# A nanobody against an Apple domain-containing protein

The starting design was a 124-residue nanobody, modelled against an Apple domain-containing protein from Penicillium brevicompactum.

Target sequence: MPSIYASVFLATALALSGAQASSECYQSVHNSTMGFFSGAAFSFSYEVQTAADCLNWCGSLEKCQAWLYVGTECDLYRTAPLSVAEIPGFTLGACV

Starting nanobody: QVQLQESGGGLVQTGGSLRLSCKASGRTFIIYPFAWSRQAPGKQREFVASIRYDSGGAYYSGSVKGRFTVSRDNAKETVYLQMNDLKPEDSAVYYCAAGLPGFRPSKLDKYEYWGRGTQVTVSS

Co-folded model of the target and the binder:
Amino acid sequence: MPSIYASVFLATALALSGAQASSECYQSVHNSTMGFFSGAAFSFSYEVQTAADCLNWCGSLEKCQAWLYVGTECDLYRTAPLSVAEIPGFTLGACV
Amino acid sequence: QVQLQESGGGLVQTGGSLRLSCKASGRTFIIYPFAWSRQAPGKQREFVASIRYDSGGAYYSGSVKGRFTVSRDNAKETVYLQMNDLKPEDSAVYYCAAGLPGFRPSKLDKYEYWGRGTQVTVSS
Repeated sequence: MPSIYASVFLATALALSGAQASSECYQSVHNSTMGFFSGAAFSFSYEVQTAADCLNWCGSLEKCQAWLYVGTECDLYRTAPLSVAEIPGFTLGACV
Repeated sequence: QVQLQESGGGLVQTGGSLRLSCKASGRTFIIYPFAWSRQAPGKQREFVASIRYDSGGAYYSGSVKGRFTVSRDNAKETVYLQMNDLKPEDSAVYYCAAGLPGFRPSKLDKYEYWGRGTQVTVSS
């Protein structure tokens, strides 16, 4: 198993082993990326000053699997996004 | 570019109902929050309601909360405002607006695209 995972830069090989990191998927940051989700954010705020603050908020909540940040808006989701798109201004934290 | 066209305005008696529609044309409808605003003669434009791009959140001004409902249909690229229990003070031109997300929904100056408006007149 292994320490090999530690060397992985965006490893597609981890897609098959992503189950062990599903609760940590919020740490996978994608700049200029919007996610499209099957349902609404379970929590959101328009007063989050940085993407890092959005990530930390998600990390403080066990049910948070993904987050989306744009402007000062932070949206928190219980699921991974269904799809993604490259859109300037959005930052996505999720396994994709 | 997003173009917006409101419809469904008209004359209605106090206590009545109307449903406004806002048809959007343009590409990326699903990334935009939408807002409804209104302006009566001699008054400033005011926020009425908004709906988030993720189909979950709606926001209402205190004057309409409980009486108005905003919704969206992404397949039809249309936003709706159901207005119930209408009062004479609801008489105004109603405008649909769209803009990039990331800001409080009531900040009307953040909405880049605006429709031409539809008149709602509530008689006693």

The nanobody sat across target strands and their neighbouring loops. From CDR1, I30 and I31 rested on the target's F36. From CDR2, R52 paired with the target's acidic E73 and D75, while Y53 lay against M34 and L68. CDR3 stretched from the target's V70 and F90 to Y46 and E47.

We have no binding measurements: every structure and outcome here was computed. Numbering runs sequentially along each chain, without an antibody scheme. Mutations are always in the nanobody, and each candidate was compared with its parent, the best design up to that point.

## Y53F

Against the target, Y53F made for a better predicted binder. The CDR2 tyrosine had packed against the target's M34 and L68 and hydrogen-bonded to D75. Phenylalanine kept the packing without the hydroxyl, which suggests that the hydrogen bond did not repay the cost of taking a polar group out of water. This candidate became the parent.

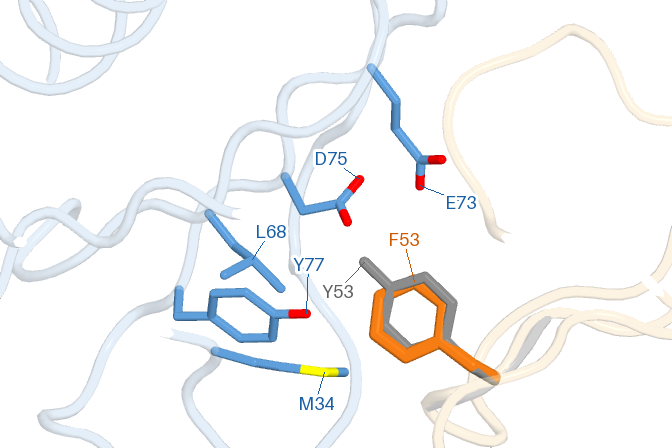
Y53F near target M34, L68 and D75, with the old binder laid onto the new pose, the old side chain gray, the new one orange and target residues blue. Throughout, dashed lines are the polar contacts of just the one model drawn; the text counts only contacts that most of the models share.

## R104K + E112F

For the R104K + E112F variant, the predicted affinity declined. In CDR3, R104 had lain against the target's Y46 and E47, forming a salt bridge with the latter; lysine only grazed Y46. Position 112 made no lasting contact either way. Elsewhere, I31 lost the target's F36, and D54 its bond to A41. Arginine's flat, charged tip may suit this spot better, although the two mutations were not separated. We kept the parent.

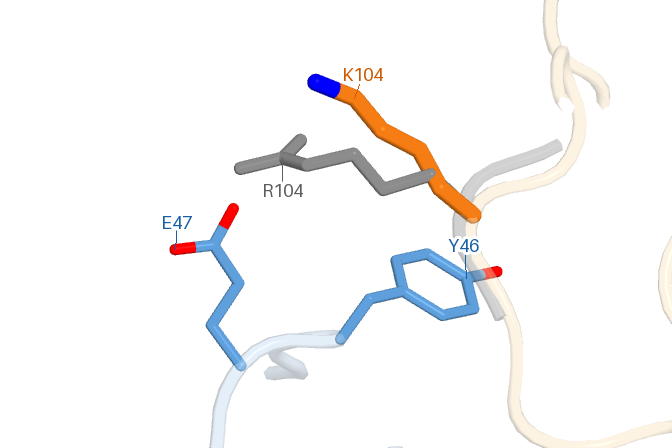
R104K beside target Y46 and E47.

## G102D

The G102D mutation severely compromised predicted affinity. The backbone of this CDR3 glycine had hydrogen-bonded to the target's T72 backbone and to E73. With aspartate, no reliable binding arrangement emerged. Such a close backbone approach probably leaves little room for a side chain, and an acid could also repel E73. Glycine stayed.

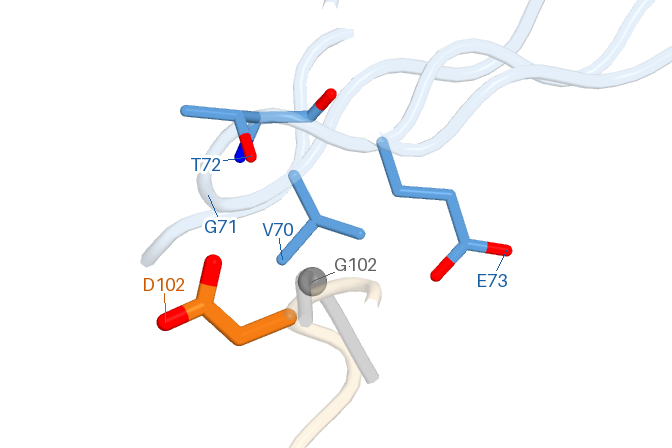
G102D near target V70, G71, T72 and E73, with the variant laid onto the earlier design's pose.

## S55G

Carrying S55G, the modelled complex appeared more stable than the parent's. Neither residue at this CDR2 position held a contact with the target, and neighbouring D54 actually lost a hydrogen bond to the target's Y77. The contacts don't explain the gain, though glycine may let the loop turn more easily. S55G joined Y53F in the parent.

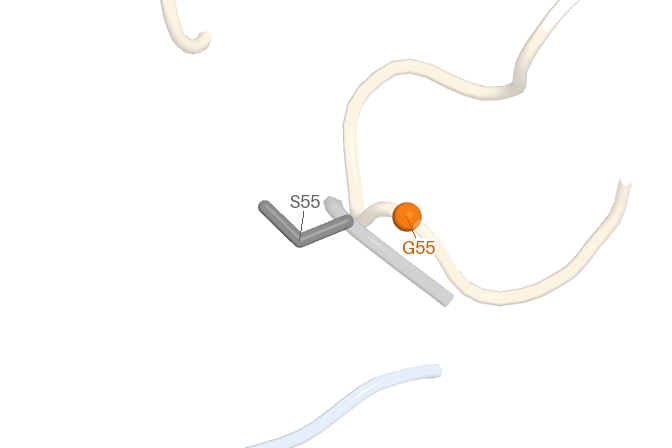
S55G, with no target residue close enough to draw.

## Y59V

Our model estimated that Y59V greatly diminished binding. The CDR2 tyrosine had rested against the target's F44, whereas valine made no sustained contact, presumably being too short to reach. D54 recovered its bond to the target's Y77, evidently without compensating. We retained tyrosine.

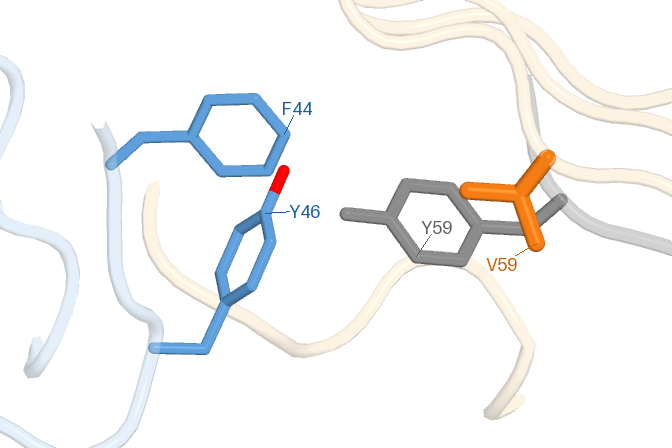
Y59V beside target F44 and Y46.

## R52I

For the R52I variant, we expected far weaker binding than the parent's. This CDR2 arginine had packed against the target's F44, hydrogen-bonded to Y46 and formed salt bridges with E73 and D75. With isoleucine, the nanobody could not be placed with confidence. A short hydrocarbon would leave those acids without their positive partner, a likely reason for the loss. Arginine remained.

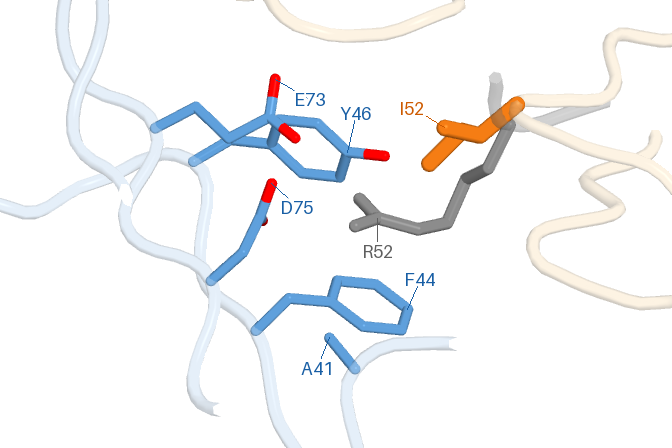
R52I near target F44, Y46, E73 and D75, with the variant laid onto the earlier design's pose.

## F53W + D54Y

F53W + D54Y made for a much worse predicted binder. Position 53 traded the target's M34 for F36. Position 54 left A40 and the A41 backbone, instead packing against M34 and F90 and hydrogen-bonding to E73. The whole nanobody shifted: G102 gained a backbone bond with E73, but I31, R52 and R104 lost their packing on the target's F36, F44 and E47, respectively. Together, the larger rings seemed too bulky for the original fit. Neither was kept.

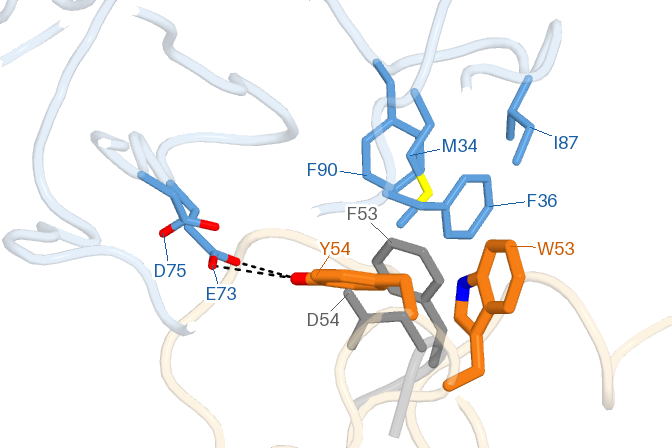
F53W + D54Y near target M34, F36, E73 and F90, with the old binder laid onto the new pose.

## R52A + G102K

For the R52A + G102K variant, computed affinity fell steeply, and no dependable pose was found. Alanine removed the charge that had paired with the target's E73 and D75, while lysine added bulk where the nanobody's backbone had met T72 and E73. Either could have been enough, given the earlier single mutations at these positions. The parent stood.

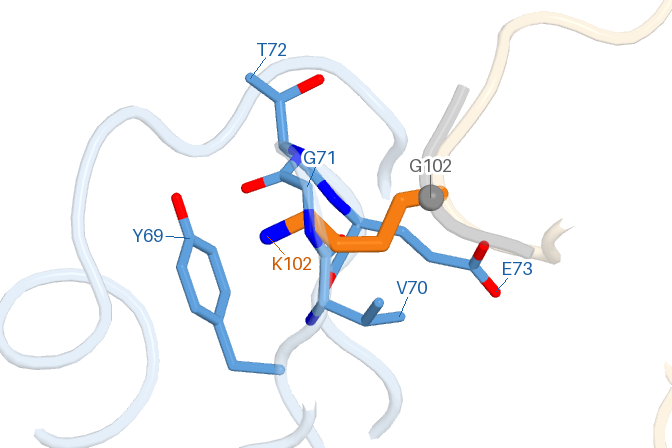
G102K near target V70, G71, T72 and E73, with the variant laid onto the earlier design's pose.

## F53L + G102N

The F53L + G102N mutations badly compromised predicted affinity. F53 had touched the target's M34, and G102 had bonded to T72 and E73, but this candidate had no convincing placement. Asparagine is neutral, so crowding or an altered loop shape at 102 would fit better than charge repulsion alone. Leucine's share remained unknown, and we kept neither.

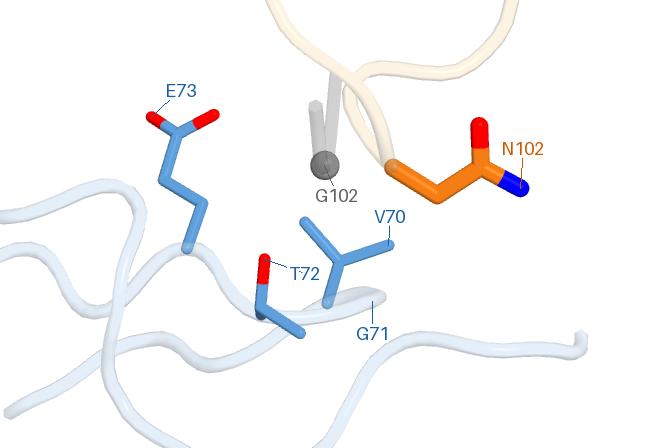
G102N beside target V70, G71, T72 and E73.

## P101D

Carrying P101D, the modelled complex appeared far less stable than the parent's. The CDR3 proline had nestled against the target's V70 and F90; aspartate merely brushed V70 and G71. Nearby, G102 gained a backbone bond with the target's E73, and F103 met G71. These apparently could not make up for replacing a rigid, nonpolar ring with a charge beside a hydrophobic patch. Proline stayed.

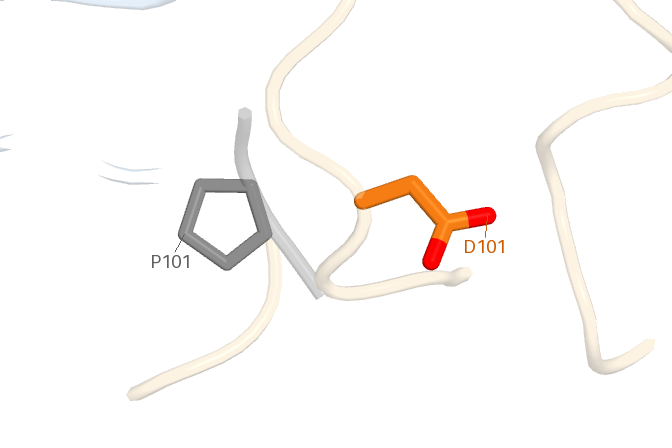
P101D, with the old binder laid onto the new pose and no target residue close enough to draw.

## F53Y + D54R

Our model estimated that F53Y + D54R sharply diminished binding. The restored tyrosine packed against the target's M34, L68 and F90 and again bonded to D75. Arginine gave up aspartate's hold on A40 and A41, only skimming the target from M34 to F37. Tyrosine had already compared unfavorably with phenylalanine, so both mutations may have contributed. The parent was unchanged.

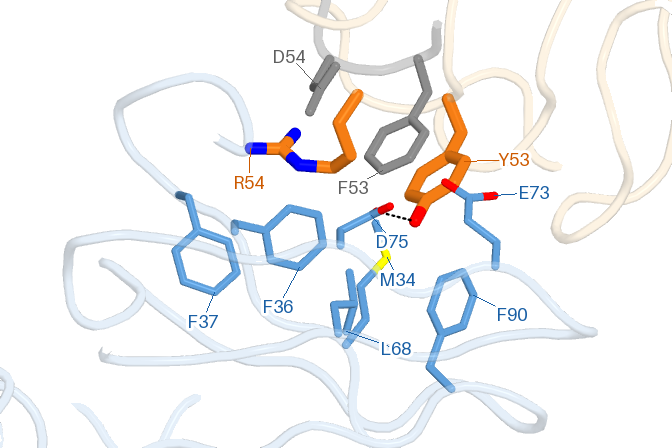
F53Y + D54R near target M34, F36, F37, L68, D75 and F90.

## T28N

For the T28N variant, we expected binding roughly on par with the parent's. Neither small polar residue at this CDR1 position engaged the target, which may explain the tolerance. Elsewhere, F53 gained packing against the target's D75, while R104 lost packing against E47. With no clear advantage, T28N was not carried forward.

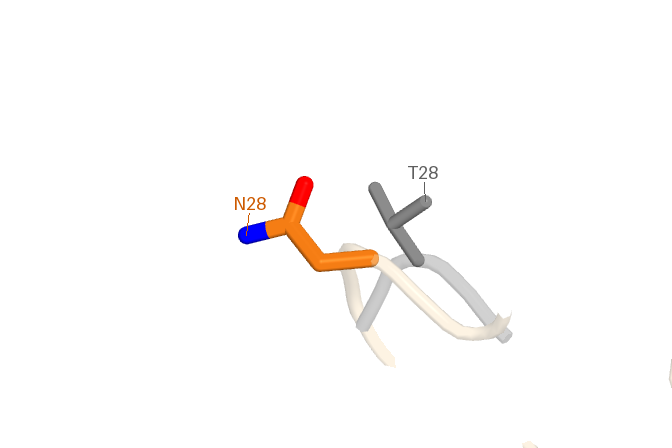
T28N, with no target residue close enough to draw.

## I30L + I31N

I30L + I31N made for a far poorer predicted binder. Both CDR1 isoleucines had leaned on the target's F36, with I31 also reaching M34. Leucine lost its contact, and asparagine kept only F36, although D54 regained its bond to the target's Y77. Thinner hydrophobic cover was a plausible cause, but we could not apportion it between the mutations. Both isoleucines remained.

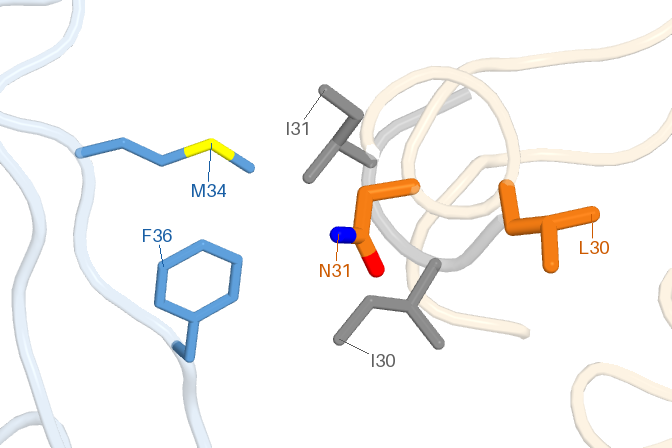
I30L + I31N beside target M34 and F36.

## D54G

For the D54G variant, predicted affinity dropped substantially. Aspartate had packed against the target's A40 and hydrogen-bonded to the A41 backbone; glycine did neither. This mutation came alone, so it showed that D54 mattered in its own right. Alongside the tyrosine and arginine candidates, it suggested that a short hydrogen-bond acceptor fits this target loop. Aspartate stayed.

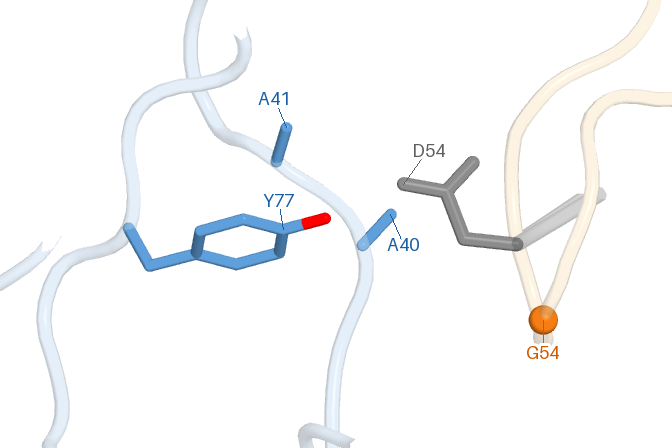
D54G beside target A40, A41 and Y77.

## G102F

The G102F mutation heavily compromised predicted affinity. Where glycine had made backbone bonds to the target's T72 and E73, phenylalanine yielded no trustworthy pose. Acidic, basic, neutral polar and aromatic replacements had now all met that fate, alone or in pairs. The position probably needs glycine's small size or backbone freedom, and we left it as it was.

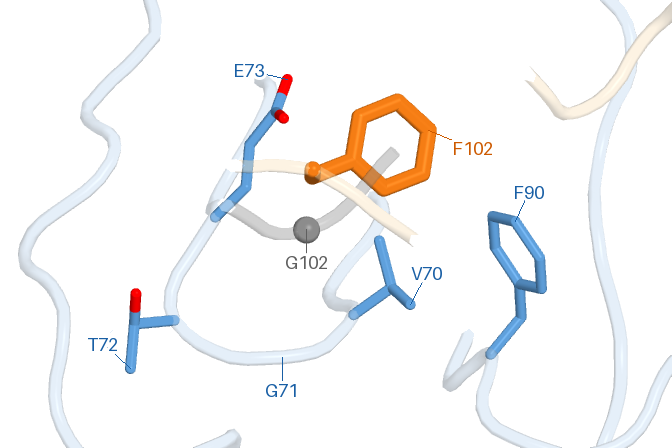
G102F beside target V70, G71, T72, E73 and F90.

## P33M + S106T

Carrying P33M + S106T, the modelled complex appeared more stable than the parent's. Neither position 33 in CDR1 nor 106 in CDR3 had steady contact with the target, before or after. However, F53 gained packing against the target's D75, and Y59 hydrogen-bonded to Y46. The pair may have helped the loops settle, but neither mutation could be credited individually. Both entered the parent.

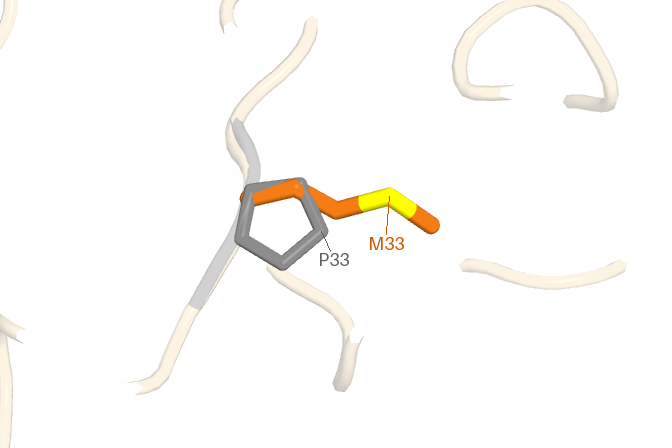
P33M, with the old binder laid onto the new pose and no target residue close enough to draw.

## P105F

Our model estimated that P105F greatly diminished binding. Phenylalanine packed against the target's Y46, as the CDR3 proline had, but Y59 lost its hydrogen bond to that same residue. D54's bond to the target's Y77 reappeared. The larger ring may have disturbed the fit around Y46, or the loop may have needed proline's rigidity. We kept proline.

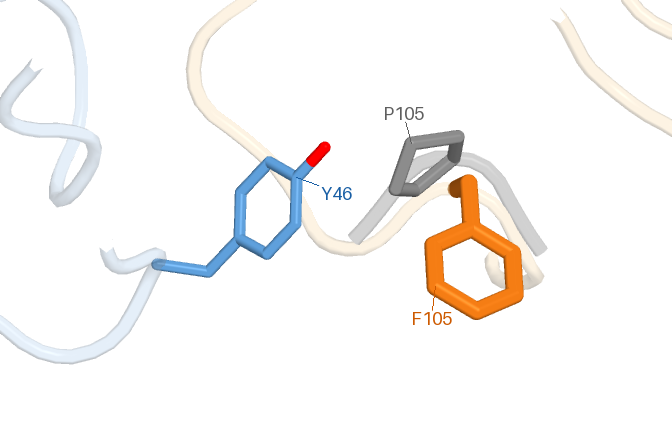
P105F beside target Y46.

## The resulting design

The best design carried Y53F + S55G + P33M + S106T. It was predicted to bind far better than the start, with a confidently modelled interface.

Final nanobody: QVQLQESGGGLVQTGGSLRLSCKASGRTFIIYMFAWSRQAPGKQREFVASIRFDGGGAYYSGSVKGRFTVSRDNAKETVYLQMNDLKPEDSAVYYCAAGLPGFRPTKLDKYEYWGRGTQVTVSS

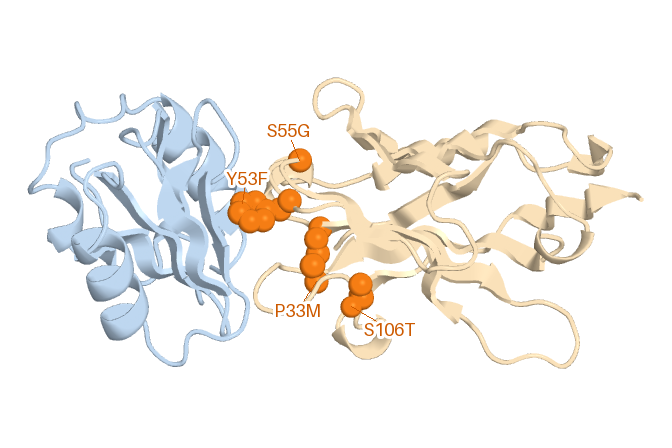
The whole final complex, with the target pale blue, the binder pale orange and side chains that differ from the start as orange spheres.

## What the target wants

The predictions favored arginine at nanobody position 52, facing the target's E73 and D75, and glycine at 102, bringing the backbone up to T72 and E73. Around these, they favored nonpolar packing: isoleucines at 30 and 31 over the target's F36, phenylalanine at 53 against M34 and L68, and proline at 101 against V70 and F90.

Aspartate at 54 suited the target's A40 and A41. Around the target's Y46, the preferred residues were tyrosine at 59, proline at 105 and, on less direct evidence, arginine at 104, which also paired with E47. Glycine at 55 and the pairing of methionine at 33 with threonine at 106 appeared to help indirectly.

The predictions argued against adding any side chain at 102, removing the charge at 52, placing an acid at 101, shortening 59, or crowding 53, 54 and 105. Nor was every hydrogen bond worth pursuing: the one from D54 to the target's Y77 disappeared in a better candidate and returned in much poorer ones.